Student: The target is the Siderophore-interacting protein C-terminal domain-containing protein from Aeromicrobium.

Target sequence: MPTEHVLLAGDVADLPGIVAALAWLPADAYGQVLIEAGVDDELPLLAAPLRVTVHRVERSPQGDGVAAARAVAAWVEEWIPDEIDDRRTVSIWVGERVEPSCPRINALVERL

Starting minibinder: SRSAGKPRGRFLTLGGDALKSPLFAFYMEQVRERVADDEELSREVERLIERIDNSEDIKEKRRLYKRILRIVREFDRR

In silico complex, binder last:
């Protein structure tokens, strides 16, 4: 069974859904959670598999979702080659305020 | 009921057994909950998920998954 490689990217308002999704991950899943937050936002500790790391992304002056979308694009560039081998399943979720700044997600849907 | 307050976003999964992943199952439950009040959409979503589960043709699975994504998108715009 392929290992789950995950990216969950959203802002503080997406935390309940992200927490719920993390609870479904198998223990050997790996990847990142990216939470865009403003200077005044406090992030709780998230329960996640050992190999899934949680990162705060500081909100950009350019707008909501922009900083997280840049981090998503960098992650996709690093981890999503032209051909994904069968040793892993790649799962990506982006929140509604992040998605408009992520044109690369539409390109990935076309590769389905 | 309304889906106000429920997080919205885009889920995408790639790879060999992508449509068997635990996150695929999680997000399909989210789809079921979103359309639960619409009997016709609920039956269509259940039919599509069942066909995905029973298919061994990856291209068919992808087409069916894209149909589910379209259903959710159109439902969310209502």
């Amino acid at each position: 069974m392929p290992t789950e490689h995950v990216l969950l990217a959203g802002d503080v308002a997406d935390l309940p859904g992200i927490v719920a999704a993390l609870a479904w991950l198998p223990a050997d899943a790996y990847g990142q959670v990216l939470i865009e937050a403003g200077v005044d936002d406090e992030l709780p500790l998230l329960a996640a598999p050992l190999r899934v790391t949680v990162h705060r992304v500081e909100r950009s002056p350019q707008g909501d979702g922009v900083a997280a979308a840049r981090a998503v694009a960098a992650w996709v560039e690093e981890w999503i080659p032209d051909e994904i081998d069968d040793r892993r399943t790649v799962s990506i979720w982006v929140g509604e305020r992040v998605e408009p700044s992520c044109p690369r997600i539409n390109a990935l849907v076309e590769r389905l | 009921s309304r889906s106000a307050g429920k997080p919205r976003g885009r889920f995408l999964t790639l790879g060999g057994d992508a449509l068997k992943s635990p996150l695929f199952a999680f997000y399909m439950e989210q789809v079921r909950e979103r359309v639960a009040d619409d009997e016709e959409l609920s039956r269509e979503v259940e039919r599509l998920i069942e066909r995905i589960d029973n298919s061994e043709d990856i291209k068919e699975k992808r087409r069916l998954y894209k149909r589910i994504l379209r259903i959710v998108r159109e439902f969310d715009r209502r």

Tutor: None of these binders has been made or tested; all structures and binding effects are predictions.

Student: What does L14M/S21N do to the binder?

Tutor: Predicted binding is essentially unchanged. Methionine keeps leucine's backbone pairing with target V90 and contact with I84, trading target L112 for L108. Asparagine hydrogen-bonds to target T89 instead of E4, so both look like even exchanges. The starting design remains the current lead.

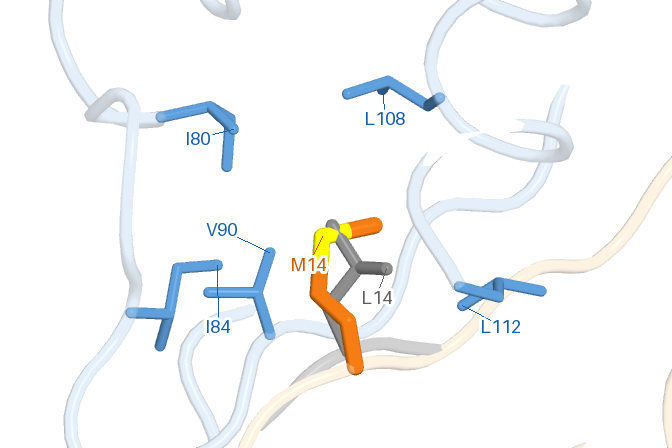
L14M, with the old side chain gray, the new one orange, and target residues including I84, L108 and L112 blue. Only one of the repeated predictions is pictured each time, with dashes for its possible hydrogen bonds; a bond that most other predictions lack is treated as absent in the text.

Student: How about R10F/G16S?

Tutor: It ranks about the same. Binder R10, on the strand, gives up a salt bridge to target E99 and a hydrogen bond to N106. Phenylalanine may compensate by reaching the target's nonpolar I105 and V109. Binder position 16 stays peripheral.

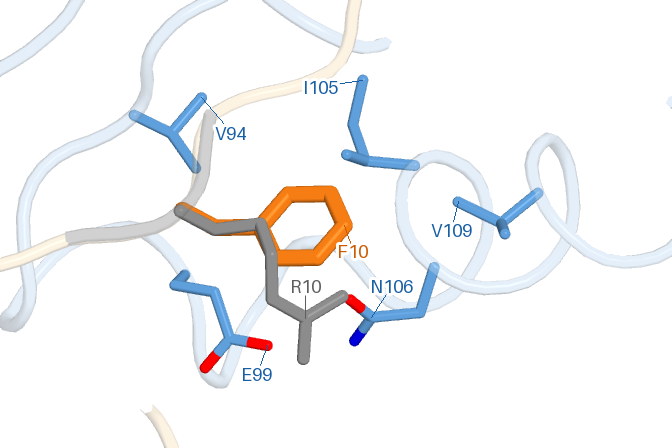
R10F beside target E99, I105, N106 and V109.

Student: And F11I/F26M?

Tutor: That ranks far worse. In the current lead, F11 rests on target S91 and W93, and F26, in the first helix, on target A20, A21 and W24. Losing these broad rings may spoil the fit, but the new design cannot be placed reliably.

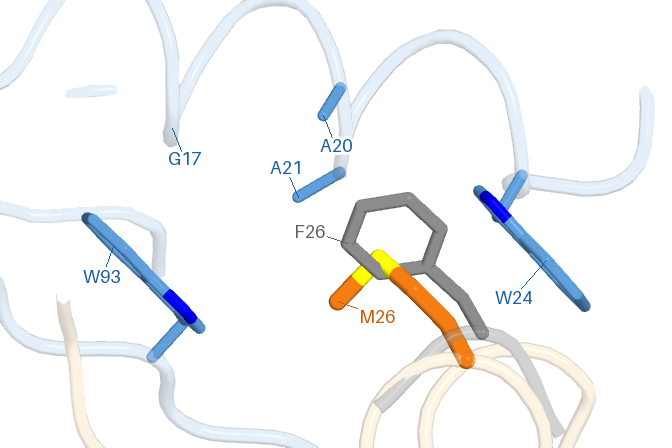
F26M with target A20, A21 and W24.

Student: What happens with P22E/A25R/F26V?

Tutor: Predicted binding is greatly reduced. Binder P22 and A25 only graze the target around W24; the changes add charges there and remove the binder's F26 ring. Valine may be too short, though there is no dependable structure to show it.

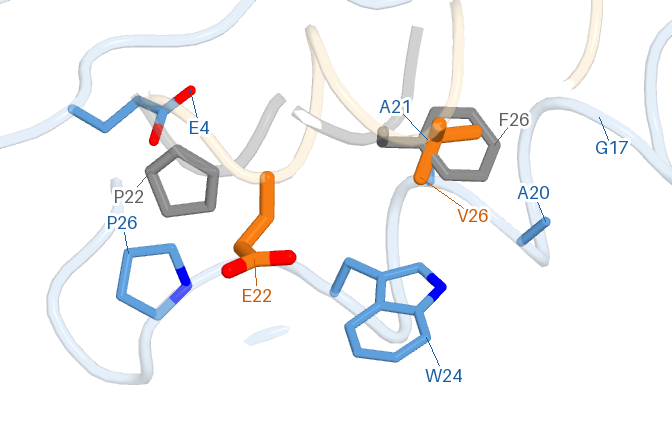
F26V and P22E with target E4, A20, A21, W24 and P26.

Student: What about D17L/Y27F?

Tutor: This design ranks worse. Leucine touches target P2 as aspartate does, and phenylalanine keeps tyrosine's contact with target W93. The contacts do not explain the decline.

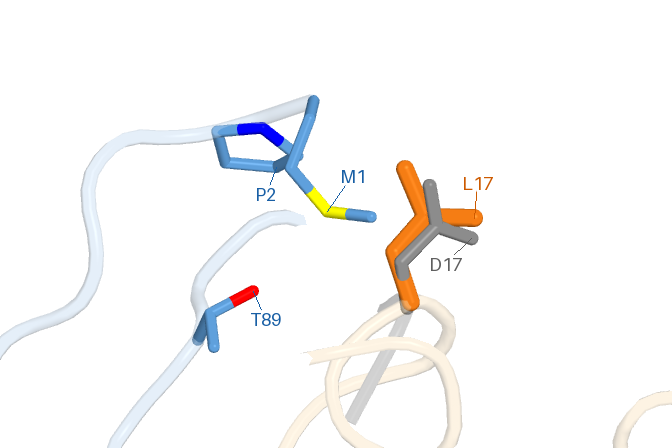
D17L near target M1, P2 and T89.

Student: How does G9L/L12E/T13L fare?

Tutor: It is predicted to destabilize the complex severely. Binder L12 sits against target L108, V109 and L112; glutamate reaches only I105, and its charge probably suits this oily patch poorly. Replacing binder T13 removes hydrogen bonds to target V90 and S91. Binder L9 reaches target P100, but neighboring R8 loses its backbone pairing with target E96.

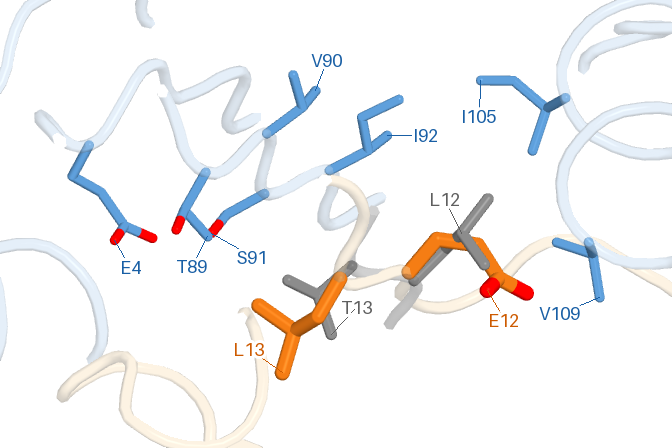
L12E and T13L with target V90, S91, I92, I105 and V109.

Student: And R8A/L12K?

Tutor: It ranks much worse. Alanine loses arginine's backbone bond and packing with target E96. Lysine touches target I105 and L108 but leaves V109 and L112, again bringing charge to a nonpolar surface. Either change could be responsible.

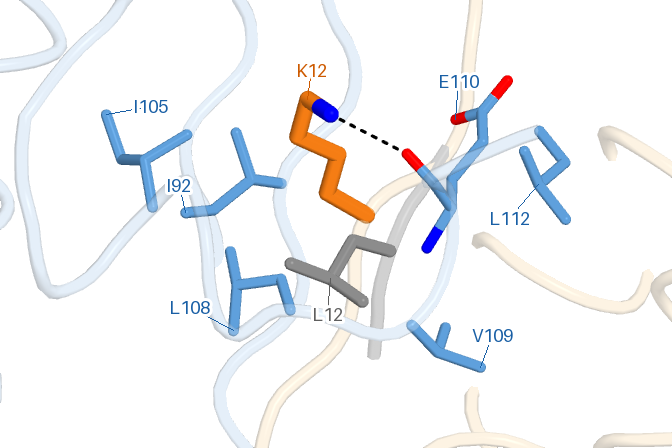
L12K among target I105, L108, V109 and L112.

Student: What comes of R10K/L12R/L14F?

Tutor: Predicted binding is reduced. Lysine keeps the salt bridge to target E99 but drops the bond to N106. Arginine retains backbone pairing with target I92 and none of leucine's packing. Those losses may outweigh phenylalanine's wider contact with target V90, I92 and L108.

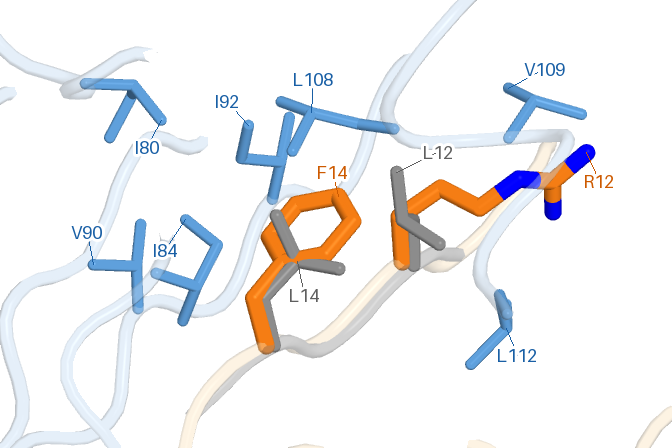
L14F and L12R with target I84, V90, I92 and L108.

Student: What about F11L/D17W/R62M?

Tutor: The design ranks far worse. Leucine keeps target W93 but loses S91, tryptophan stays on target P2, and methionine gains target L112. Binder L12, T13 and Y27 also lose contacts, suggesting that the strand and adjoining helix seat less well.

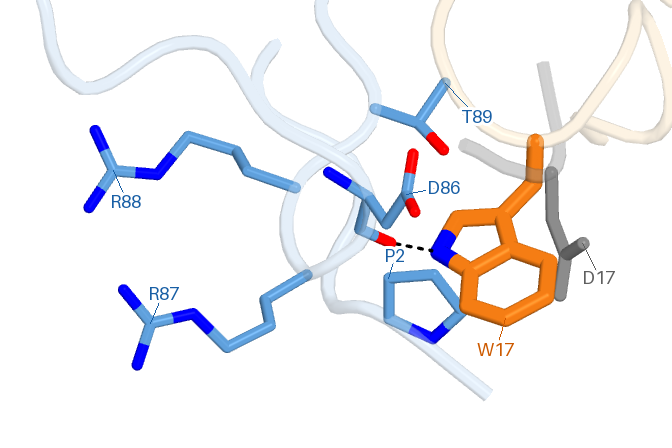
D17W near target P2, R88 and T89.

Student: And L12Y/F26I?

Tutor: Predicted binding is sharply reduced. Tyrosine may crowd the patch around target L108 and V109, while isoleucine removes the ring beside target W24. With no trustworthy placement, both explanations are tentative.

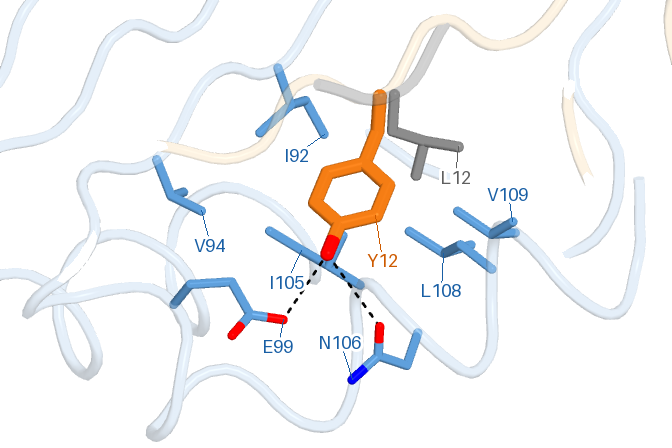
L12Y with target I92, I105, L108 and V109.

Student: How does L12I/S21T/Y27F compare?

Tutor: It ranks about level, so the starting design is still the current lead. Isoleucine keeps the strand position nonpolar, exchanging target L112 for I105. Threonine preserves the hydrogen bond to target E4, and phenylalanine still meets target W93.

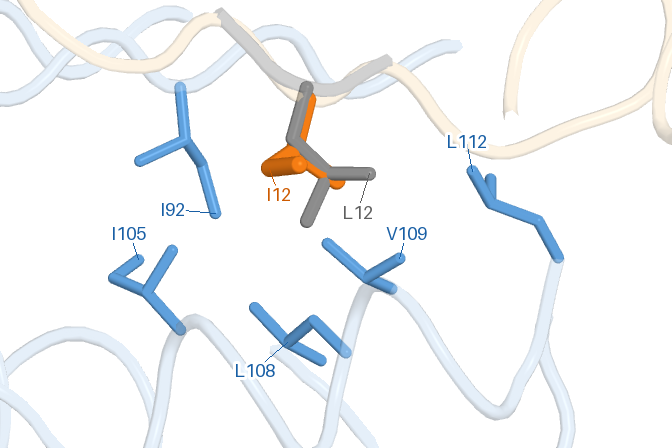
L12I among target I105, L108, V109 and L112.

Student: What does G9Y/T13V do?

Tutor: It is predicted to destabilize the complex strongly. Tyrosine leans on target W93, where glycine makes little contact. Valine resembles threonine in shape but has no hydroxyl, and the bonds to target V90 and S91 disappear. Either the added bulk or the lost bonds could matter.

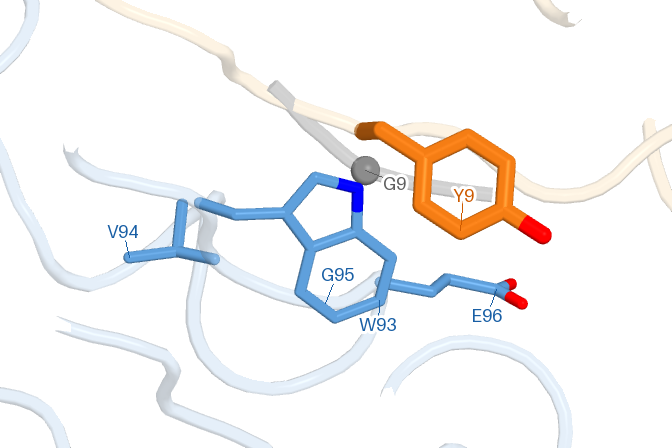
G9Y beside target W93, V94, G95 and E96.

Student: And L12V/Y65F?

Tutor: This ranks far better and becomes the current lead. Valine keeps leucine's contacts with target L108, V109 and L112 and adds I105. Its branched shape favors strands, which may help, although the similarly branched isoleucine brings no gain in its design. Binder F65, in the third helix, sheds a hydroxyl and stays on target L112. Neither change can be credited alone.

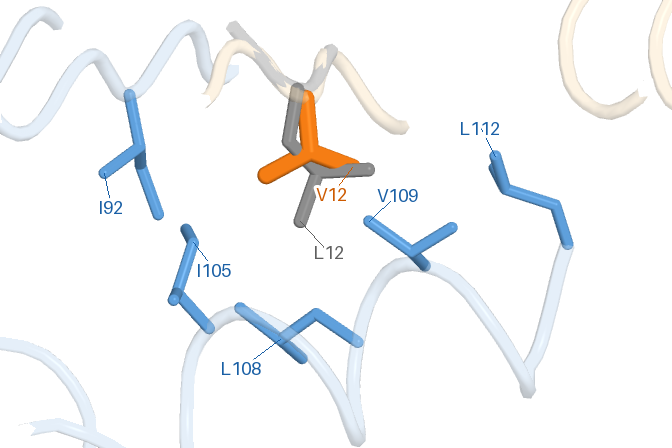
L12V among target I92, I105, L108, V109 and L112.

Student: On that background, what about R8K/R10F?

Tutor: Predicted binding is much reduced. Lysine keeps the charge but loses the backbone bond to target E96. Phenylalanine loses the bond to target N106 and reaches V109, while binder V12 loses target I105 and V109. R10F is tolerated earlier, which casts suspicion on R8K, but it might also compete with the new valine.

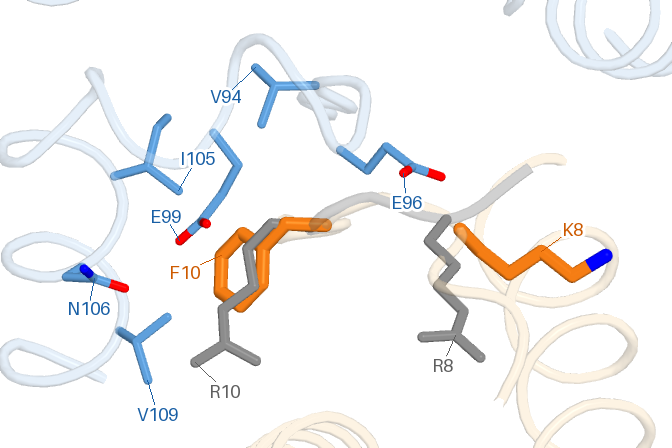
R10F and R8K with target E96, E99, I105, N106 and V109.

Student: How about S3A/R10M/D17G?

Tutor: Predicted binding is about unchanged, and the current lead stays. Methionine holds target V94 and I105 while giving up E99 and N106. Glycine loosens the contact with target P2, and binder position 3 has no lasting partner. The lost contacts seem dispensable here.

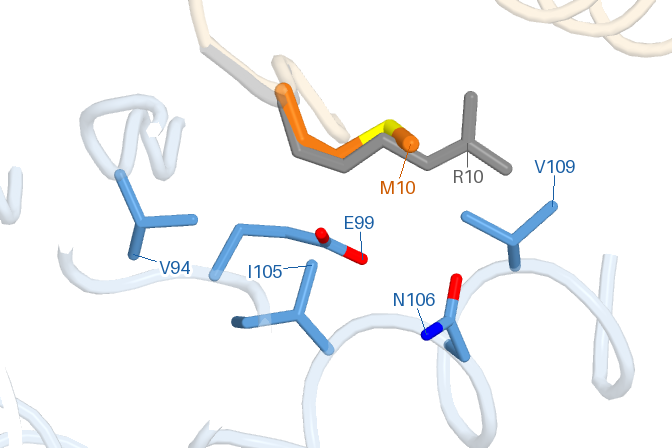
R10M beside target V94, E99, I105 and N106.

Student: And S3A/P7S/A25K?

Tutor: It ranks better and becomes the current lead. Binder P7 only brushes target D14 and G17, whereas serine hydrogen-bonds to D14, whose carboxylate suits a hydroxyl donor. Binder A3 grazes target P16, and K25 rests on target W24 as alanine does. The new bond is a plausible cause, though it is not isolated.

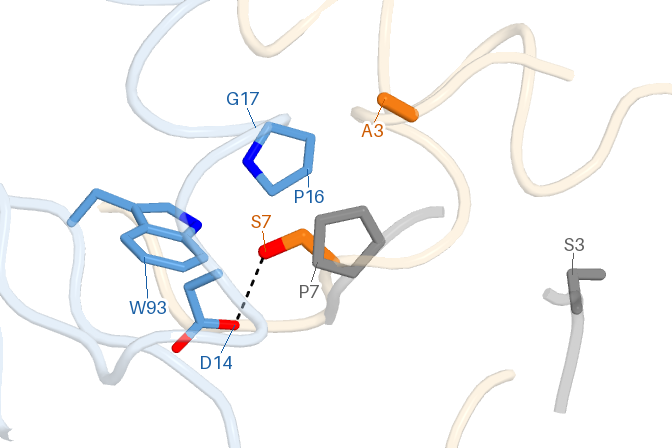
P7S and S3A near target D14, P16 and G17.

Student: Which design is best overall?

Tutor: The one carrying S3A/P7S/L12V/A25K/Y65F, which ranks far better than the start and has a confidently predicted interface.

Final sequence: SRAAGKSRGRFVTLGGDALKSPLFKFYMEQVRERVADDEELSREVERLIERIDNSEDIKEKRRLFKRILRIVREFDRR

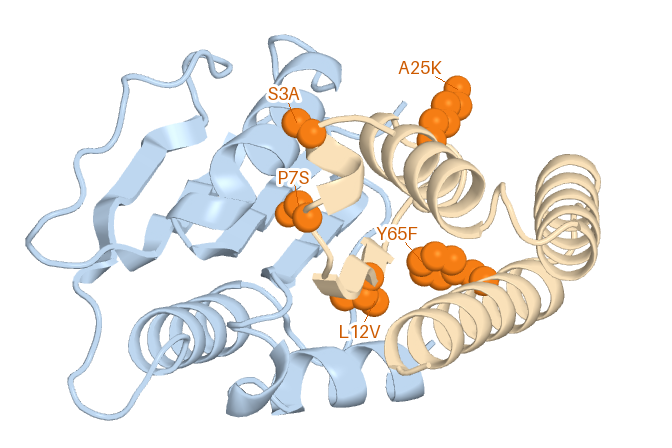
The final complex, with the target pale blue, the binder pale orange, and side chains that differ from the start as orange spheres.

Student: What does this target want from a binder?

Tutor: The predictions favor backbone pairing of binder positions 8, 10, 12 and 14 with target E96, V94, I92 and V90. Binder position 12 suits a compact aliphatic side chain facing target I105, L108, V109 and L112, with valine best when accompanied by binder F65. Positions 10, 14 and 21 are more forgiving.

They also favor binder rings at 11 and 27 against target W93 and at 26 beside target W24, with binder L23 on target V6, A21 and L25. Hydroxyls fit at binder 13, for target V90 and S91, and possibly at 7, for target D14.

The changes come in groups, so the cautions are inferences: avoid charge or a large ring at binder position 12, and avoid replacing binder R8, G9, F11, T13 or F26.